# Side-chain swaps in an antibody against an Alphaproteobacteria toxin

The target is a toxin from Alphaproteobacteria: MRRLLFTPAAQADLSDIWDYSAATWGVDQADLYIDAIRDVCLALADGRRPGLPVDVRAGYRKASAGSHMIYYREGGDHLAIVRILHGRQDTGRHLA

The starting antibody Fv, numbered sequentially along each chain: VH: QVQLQQSGPRLVRPSQTLSLTCAISGDSVSSSRSTWSWIRQSPSRGLEWLGRTYYLGSWYNDYAVSVKSRITVNPDTSRNQFTLQLNSVTPEDTALYYCARSNPFLGMGNFDYWGQGTLVTVSS VL: QSALTQPASVSGSPGQSITISCTGTSSDVGGMGSVTWYQQHPDKAPKVLLSYDKQRASGVSSRFSGSKSGNTASLTISGLQAEDQADYHCSSQTDSYLIVFGGGTKLTVL

Computed backbone of the complex, before any changes:
């Protein structure tokens, strides 16, 4: 299993997602949603879930989790989560 | 409520190993939402992060470059605690030692809970 | 020596504003690292004031604000009050996901 790491930008994204989710659906639902995102990230690091390439960025990959898209890079011994962004559906899933 | 309770000797001889323990209540040392660090504070160097242990899919350890050759931080899941071992101490290791928690998703340097502190003197 | 450089002390009068700097390198403060600011009163552990350069922790007054430019982060405290007298520390995550602290700044409110 590769080591799962979060860049400062991804950490800030997760803080914002938690804050929004807690304000909208309550703390328990926010915790569950963050756990679901974590579980997708762990599956990517473990190789149990494939990501998709980001068309214009060599070395970047993406995967959906709930209403968010996870953008990450792979190293030899680690997987770094770079951003977790809302609002864009991954049309690559439909075309791939 | 998360609480961190420190224990360990307060006087250590030069060249010996400094050993401290941090007992956790209200959280689990194996929680994937938490990292467990040792941080020390001295008048001459201020706060200094020493290292951490945490579980996220596997157990990981990270150590500050300045102490990497001498430090070990270990979890103890059966007692819900984690330990510091710092080998070959000198008087420059005299400091107030804290254990502290952060969250690997929200910033490993955002320490939200701290132990009470243990002043360790390294002296003959 | 601390990895990040802070002034050793600053002072101000009640009602004034002060700024505390925290200077690192392109591999921490100026890189992808995010700066956290702590307040520490005597005989107490540090407490988070700001995360991600400028985001206030829950319950922290809007008198505390943060900014970052290049390799230098800044904490500004407006409307100084007596209880603001404390030590202030900055920290940054390095590009290797390690943690580095500044040397600390003692704020005196006159």

Every structure and binding effect here is a computer prediction, not a measurement.

## The light loops and heavy CDR-H1

Q: Is light Met32→Asp good or bad for predicted binding?

A: Good. In CDR-L1, methionine lies against target Thr7 and Pro8, whereas the shorter aspartate only grazes Pro8. A polar residue may suit this spot, but the contacts alone do not explain the gain. This variant becomes the parent sequence, on which later swaps are made until one improves on it.

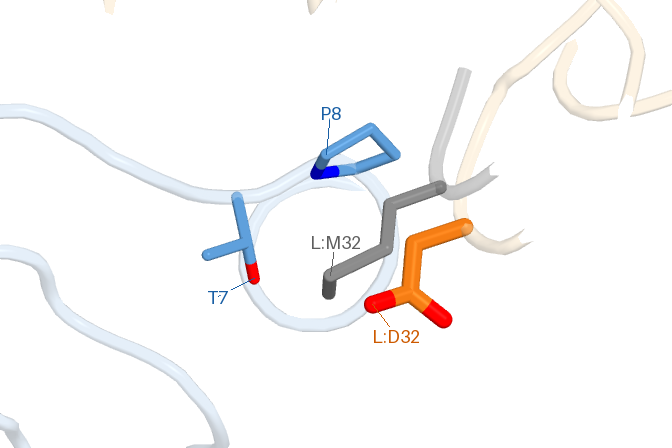
Light Met32→Asp, with the old side chain in gray, the new one in orange, and target Thr7 and Pro8 in blue. Here and below, any dashes link polar atoms that lie close in one sampled model; only those that persist from model to model count as bonds in the text.

Q: With heavy Arg33→Ile and light Tyr97→Gly, does predicted binding match, exceed or fall short of the parent sequence's?

A: It falls far short. Heavy Arg33 in CDR-H1 forms salt bridges with target Asp31 and Asp35, and light Tyr97 in CDR-L3 rests on target Leu5. Isoleucine has no charge and glycine no side chain, so either could be responsible. The variant cannot be placed reliably on the target.

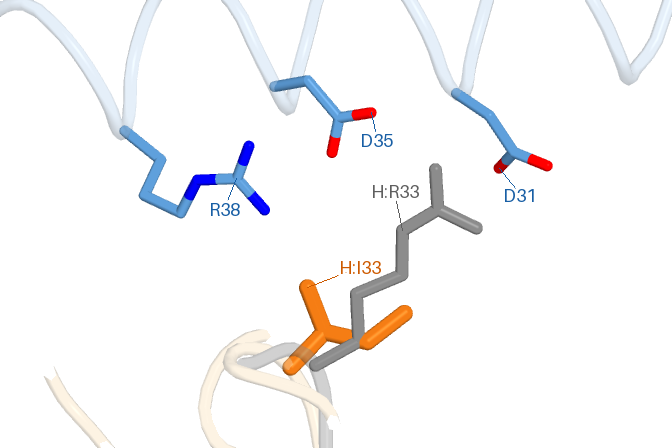
Heavy Arg33→Ile, overlaid on the parent's pose near target Asp31, Asp35 and Arg38.

## CDR-H3 and the surrounding loops

Q: Is a variant with heavy Phe105→Leu and light Tyr52→Met predicted to bind more tightly than the parent sequence?

A: No, much less tightly. Heavy Phe105 in CDR-H3 sits against target Phe6 and Arg38, while light Tyr52 in CDR-L2 covers Gln11, Ala12 and Ser15 on a target helix. Both swaps remove an aromatic ring, but their effects cannot be separated, and no dependable bound structure emerges.

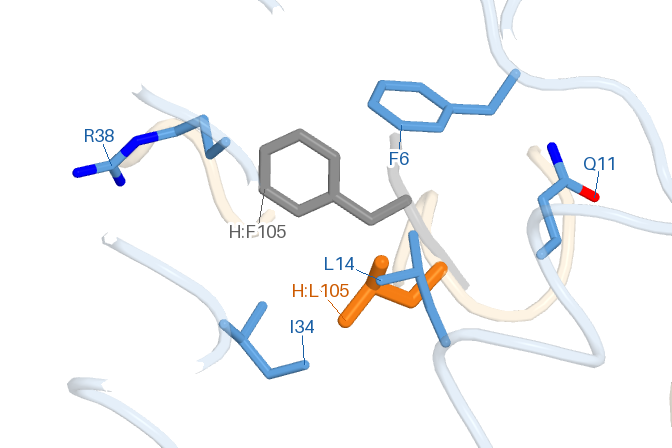
Heavy Phe105→Leu, overlaid on the parent's pose among target Phe6, Leu14, Ile34 and Arg38.

Q: Suppose we make heavy Gly57→Tyr and heavy Leu106→Arg. Would that be an upgrade for predicted binding?

A: Yes, an upgrade, and both swaps join the parent sequence. In CDR-H2, glycine hardly reaches target Met1 and Leu42, whereas tyrosine packs against Leu42 and hydrogen-bonds to target Asp46. Heavy Leu106 touches target Leu14 and Ser15; arginine lies against Leu14 and Trp18, a surface that can suit its long, flat-tipped side chain.

The backbones of heavy Gly107 and Met108 also gain hydrogen bonds to target Gln11, although packing is lost between heavy Arg33 and target Asp31, and between heavy Leu56 and target Arg38. Neither swap can take the credit alone.

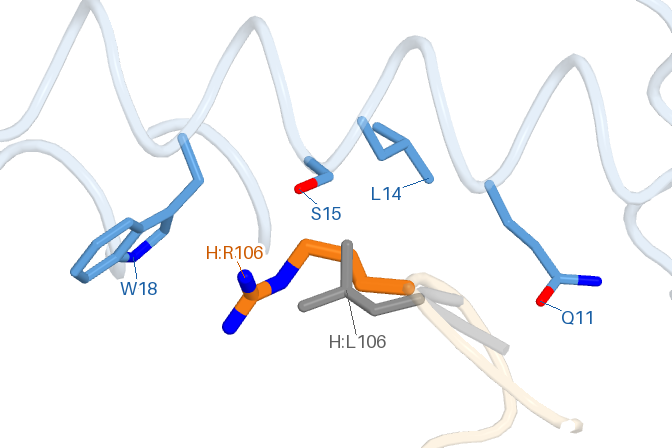
Heavy Leu106→Arg beside target Gln11, Leu14, Ser15 and Trp18.

Q: Good or bad for modelled binding: heavy Arg106→Lys with light Tyr97→Phe?

A: Very bad, and the binding arrangement becomes uncertain. Lysine keeps the charge of the arginine that meets target Leu14 and Trp18, but lacks its flat guanidinium group. Phenylalanine keeps the ring that meets target Leu5, but lacks the hydroxyl. Either difference could matter, however conservative it looks.

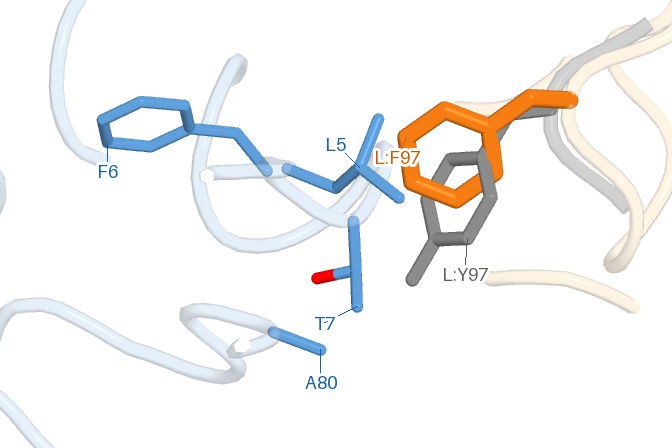
Light Tyr97→Phe, superimposed on the parent's pose near target Leu5, Phe6 and Thr7.

Q: Is heavy Arg106→Pro expected to retain, exceed or fall short of the parent sequence's binding?

A: It falls well short, with no trustworthy placement on the target. Proline lacks arginine's reach toward target Leu14 and Trp18. It also restricts the backbone, which may disturb the neighbouring CDR-H3 hydrogen bonds to target Gln11.

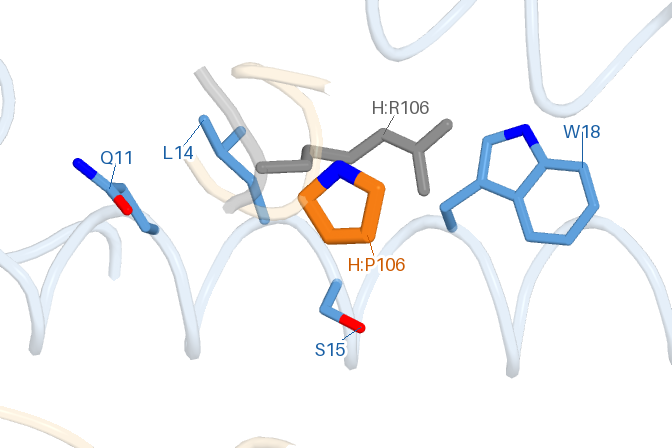
Heavy Arg106→Pro with target Gln11, Leu14, Ser15 and Trp18.

## The target's first strand and its helices

Q: Does the light Tyr97→Gln variant bind more tightly than the parent sequence in the prediction?

A: No, far less tightly. Tyrosine's packing against target Leu5 gives way to glancing contact with Leu5, Phe6, Thr7 and Gln11. A flexible amide is probably a poor substitute for a broad ring here. Heavy Arg33 regains contact with target Asp31 and heavy Arg106 gains a salt bridge to target Asp19, but these do not compensate.

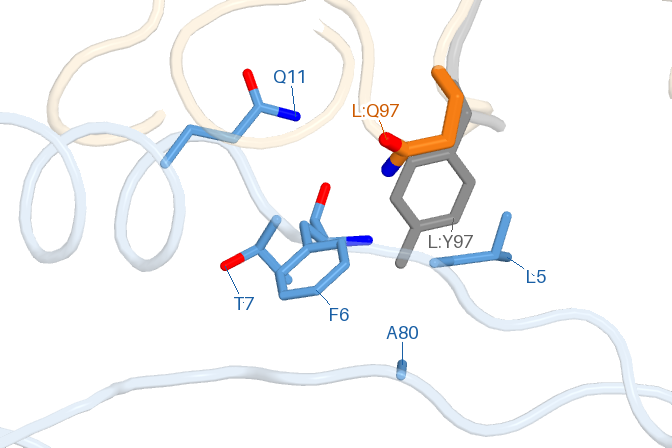
Light Tyr97→Gln near target Leu5, Phe6, Thr7 and Gln11.

Q: Suppose the swap is light Gln55→Ser. Would we expect an upgrade in binding?

A: No, more of a wash. In the parent sequence this CDR-L2 glutamine hydrogen-bonds to target Asp19, while the shorter serine makes no lasting contact with the target. That bond apparently contributes little, perhaps because water can replace it. The parent sequence keeps glutamine.

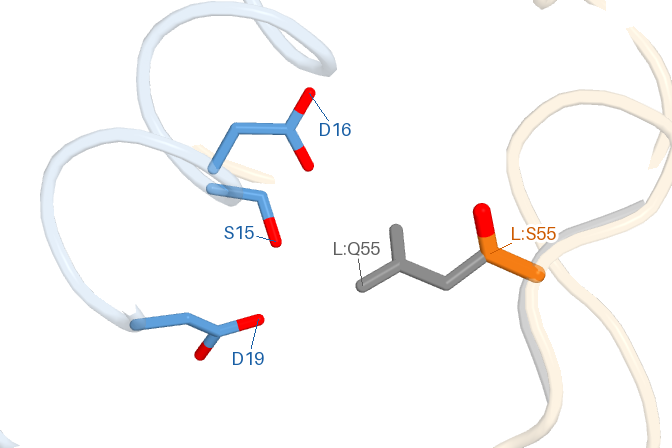
Light Gln55→Ser near target Ser15, Asp16 and Asp19.

Q: Are light Ser34→Asp and light Tyr52→Leu together good or bad for computed binding?

A: Bad, by a wide margin. Light Ser34 in CDR-L1 sits against target Pro8, which offers no partner for a negative charge. Leucine, meanwhile, replaces the flat ring over target Gln11, Ala12 and Ser15 with a branched chain. Both are plausible causes, but the modelled complex is too uncertain to interpret.

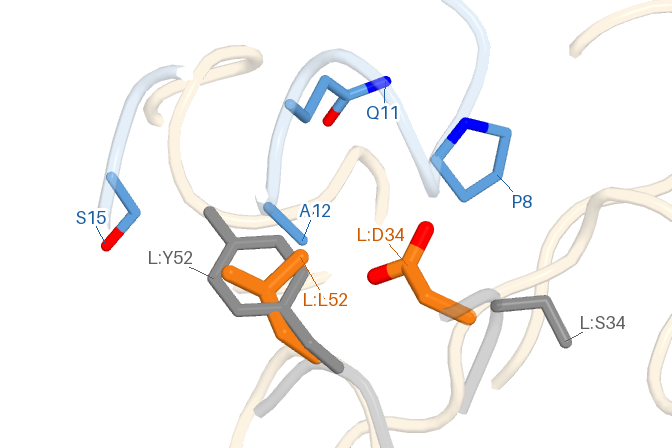
Light Tyr52→Leu and Ser34→Asp, overlaid on the parent's pose with target Pro8, Gln11, Ala12 and Ser15.

Q: Does a variant with heavy Arg33→Lys and light Tyr97→Glu retain, exceed or fall short of the parent sequence's predicted binding?

A: It falls far short. Lysine preserves the salt bridge to target Asp35. Glutamate still touches target Leu5, and adds a salt bridge to target Arg3 and a hydrogen bond to the backbone of target Phe6. These contacts do not explain the loss, though stripping water from a carboxylate can cost more than its new bonds repay.

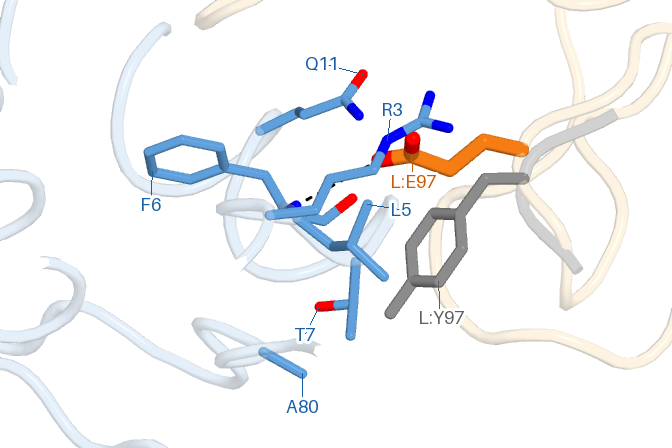
Light Tyr97→Glu with target Arg3, Leu5 and Phe6.

## Around target Pro8 and Gln11

Q: Do heavy Met108→Thr and light Ser34→Val make predicted binding tighter?

A: No, much weaker, and no clear binding position emerges. Heavy Met108 bonds to target Gln11 through its backbone, and light Ser34 touches target Pro8. Both replacements branch close to the backbone, so they might reshape CDR-H3 or crowd the proline, respectively.

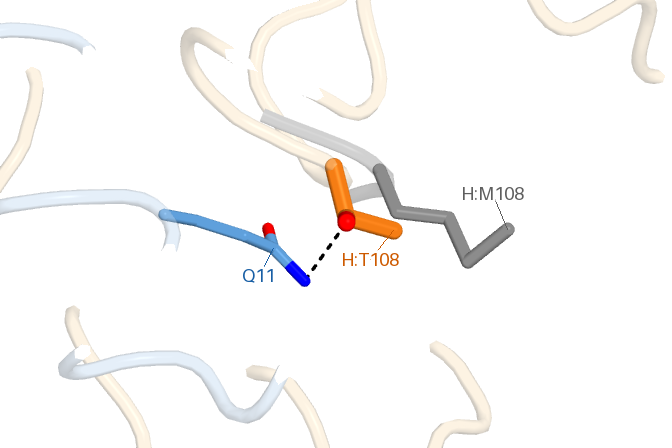
Heavy Met108→Thr beside target Gln11.

Q: Imagine heavy Arg106→Tyr together with light Asp32→Ile. Is that an upgrade for modelled binding?

A: No, a steep downgrade. In the parent sequence, heavy Arg106 lies against target Leu14 and Trp18, and light Asp32 shares a backbone-to-backbone hydrogen bond with target Ala9. A rigid ring may fit poorly at the first site, or isoleucine may shift the loop at the second. Without a reliable structure, both remain guesses.

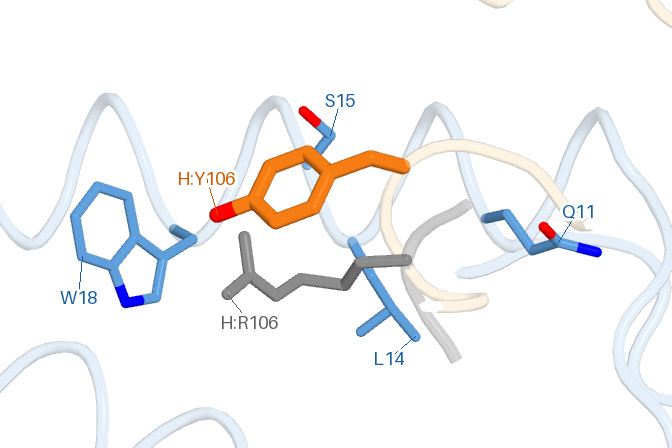
Heavy Arg106→Tyr, laid onto the parent's pose near target Leu14 and Trp18.

Q: Good or bad for predicted binding: heavy Met108→Ser with light Tyr52→Trp?

A: Very bad, and the antibody's placement is left in doubt. Serine could in principle keep the backbone bond to target Gln11, but methionine may help support the loop that presents it. Tryptophan may also be too bulky for tyrosine's place over target Gln11, Ala12 and Ser15.

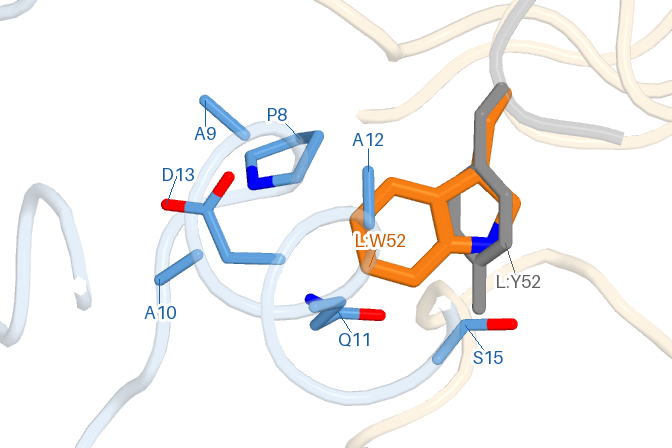
Light Tyr52→Trp, superimposed on the parent's pose by target Pro8, Gln11, Ala12 and Ser15.

Q: With light Tyr97→His, does computed binding match, exceed or fall short of the parent sequence's?

A: It falls a long way short. Histidine still rests on target Leu5, but the antibody shifts, and heavy Gly107 and light Gln93 lose their hydrogen bonds to target Gln11. Touching Leu5 is evidently not enough; tyrosine may also help set the antibody's orientation.

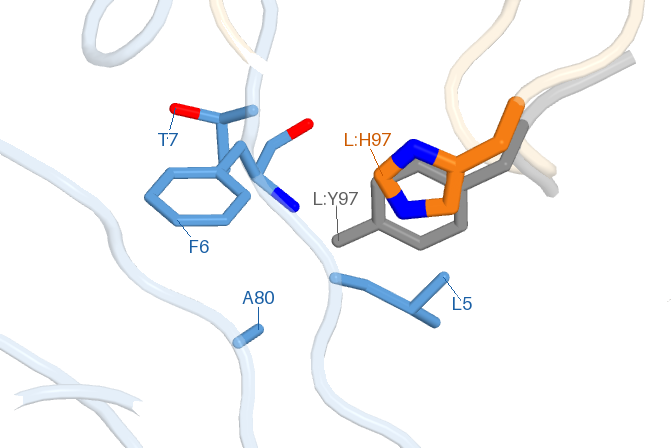
Light Tyr97→His near target Leu5, Phe6, Thr7 and Ala80.

Q: Is the light Gly33→Met variant expected to bind more tightly than the parent sequence?

A: No, much less tightly. Methionine presses against target Pro8, which glycine only brushes. However, light Ser34 loses its own contact with Pro8, and light Asp32 loses its backbone bond to target Ala9. The added bulk seems to displace its CDR-L1 neighbours.

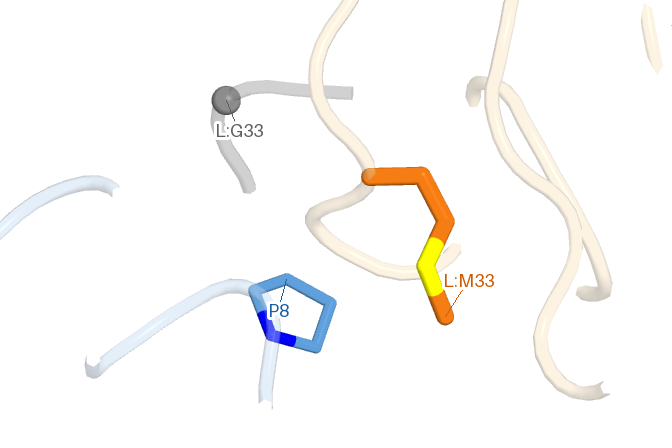
Light Gly33→Met at target Pro8, with the parent antibody laid onto the variant's pose.

## CDR-L2, CDR-H3 and CDR-L1 along the helix

Q: Suppose we make light Tyr52→Phe and light Gln55→Lys. Would predicted binding get an upgrade?

A: Yes, and both swaps enter the parent sequence. Phenylalanine covers target Gln11, Ala12 and Ser15 just as tyrosine does. Where glutamine hydrogen-bonds to target Asp19, lysine forms salt bridges with Asp16 and Asp19 and hydrogen-bonds to the side chain and backbone of Ser15. Packing also returns between heavy Arg33 and target Asp31, and between heavy Leu56 and target Arg38. A positive charge facing an acidic patch is a plausible explanation, though neither swap is tested alone.

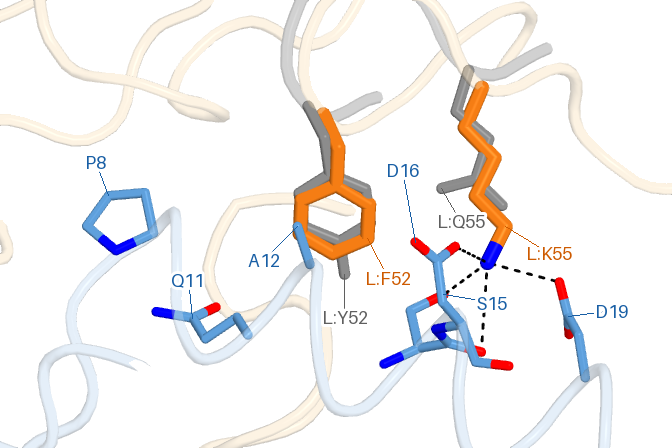
Light Tyr52→Phe and Gln55→Lys with target Gln11, Ala12, Ser15, Asp16 and Asp19.

Q: Is heavy Phe105→Ala with light Asp32→Asn good or bad for predicted binding?

A: Neither, so the parent sequence stands. Phenylalanine touches target Phe6, Leu14, Ile34 and Arg38; alanine keeps only Leu14 but adds a backbone bond to target Ser15. Asparagine retains the backbone bond to target Ala9 and also packs against it.

Elsewhere, heavy Arg106 trades contact with target Leu14 for bonds to Ser15 and Asp19. Target Arg38 loses heavy Leu56 but gains a backbone bond from heavy Ser32, and heavy Gly107 lets go of target Gln11. Gains and losses appear to cancel.

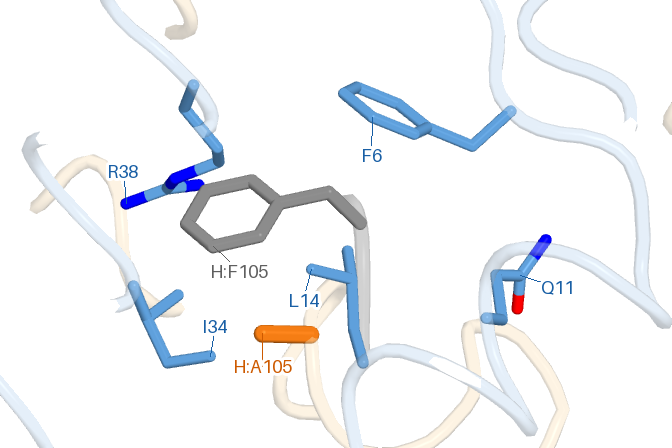
Heavy Phe105→Ala among target Phe6, Leu14, Ile34 and Arg38.

## The whole interface

The best design carries heavy Gly57→Tyr and Leu106→Arg with light Met32→Asp, Tyr52→Phe and Gln55→Lys. Its predicted binding is far better than the starting antibody's, and its interface is modelled with confidence.

Its sequence: VH: QVQLQQSGPRLVRPSQTLSLTCAISGDSVSSSRSTWSWIRQSPSRGLEWLGRTYYLYSWYNDYAVSVKSRITVNPDTSRNQFTLQLNSVTPEDTALYYCARSNPFRGMGNFDYWGQGTLVTVSS VL: QSALTQPASVSGSPGQSITISCTGTSSDVGGDGSVTWYQQHPDKAPKVLLSFDKKRASGVSSRFSGSKSGNTASLTISGLQAEDQADYHCSSQTDSYLIVFGGGTKLTVL

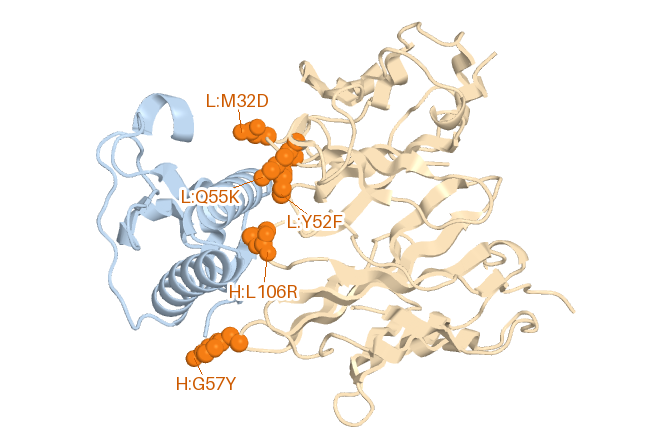
The final complex, with the target in pale blue, the antibody in pale orange, and side chains that differ from the start as orange spheres.

The predictions favor positive side chains opposite the target's acidic patches: light Lys55 at target Asp16 and Asp19, and heavy Arg33 at target Asp31 and Asp35. They favor a long arginine at heavy 106, against target Leu14 and Trp18. They also favor well-fitted rings: light Tyr97 on target Leu5, phenylalanine or tyrosine at light 52 over target Ala12, and heavy Tyr57 by target Leu42 and Asp46. Heavy Phe105 packs broadly, yet its ring appears dispensable in at least one combination.

Backbone bonds deserve protection too, from heavy Gly107 and Met108 to target Gln11, and from light Asp32 to target Ala9. The clearest predicted liabilities are proline at heavy 106, bulk at light 33, and glutamine or histidine at light 97. On this target, a new contact seems worth having only if it outweighs what it displaces.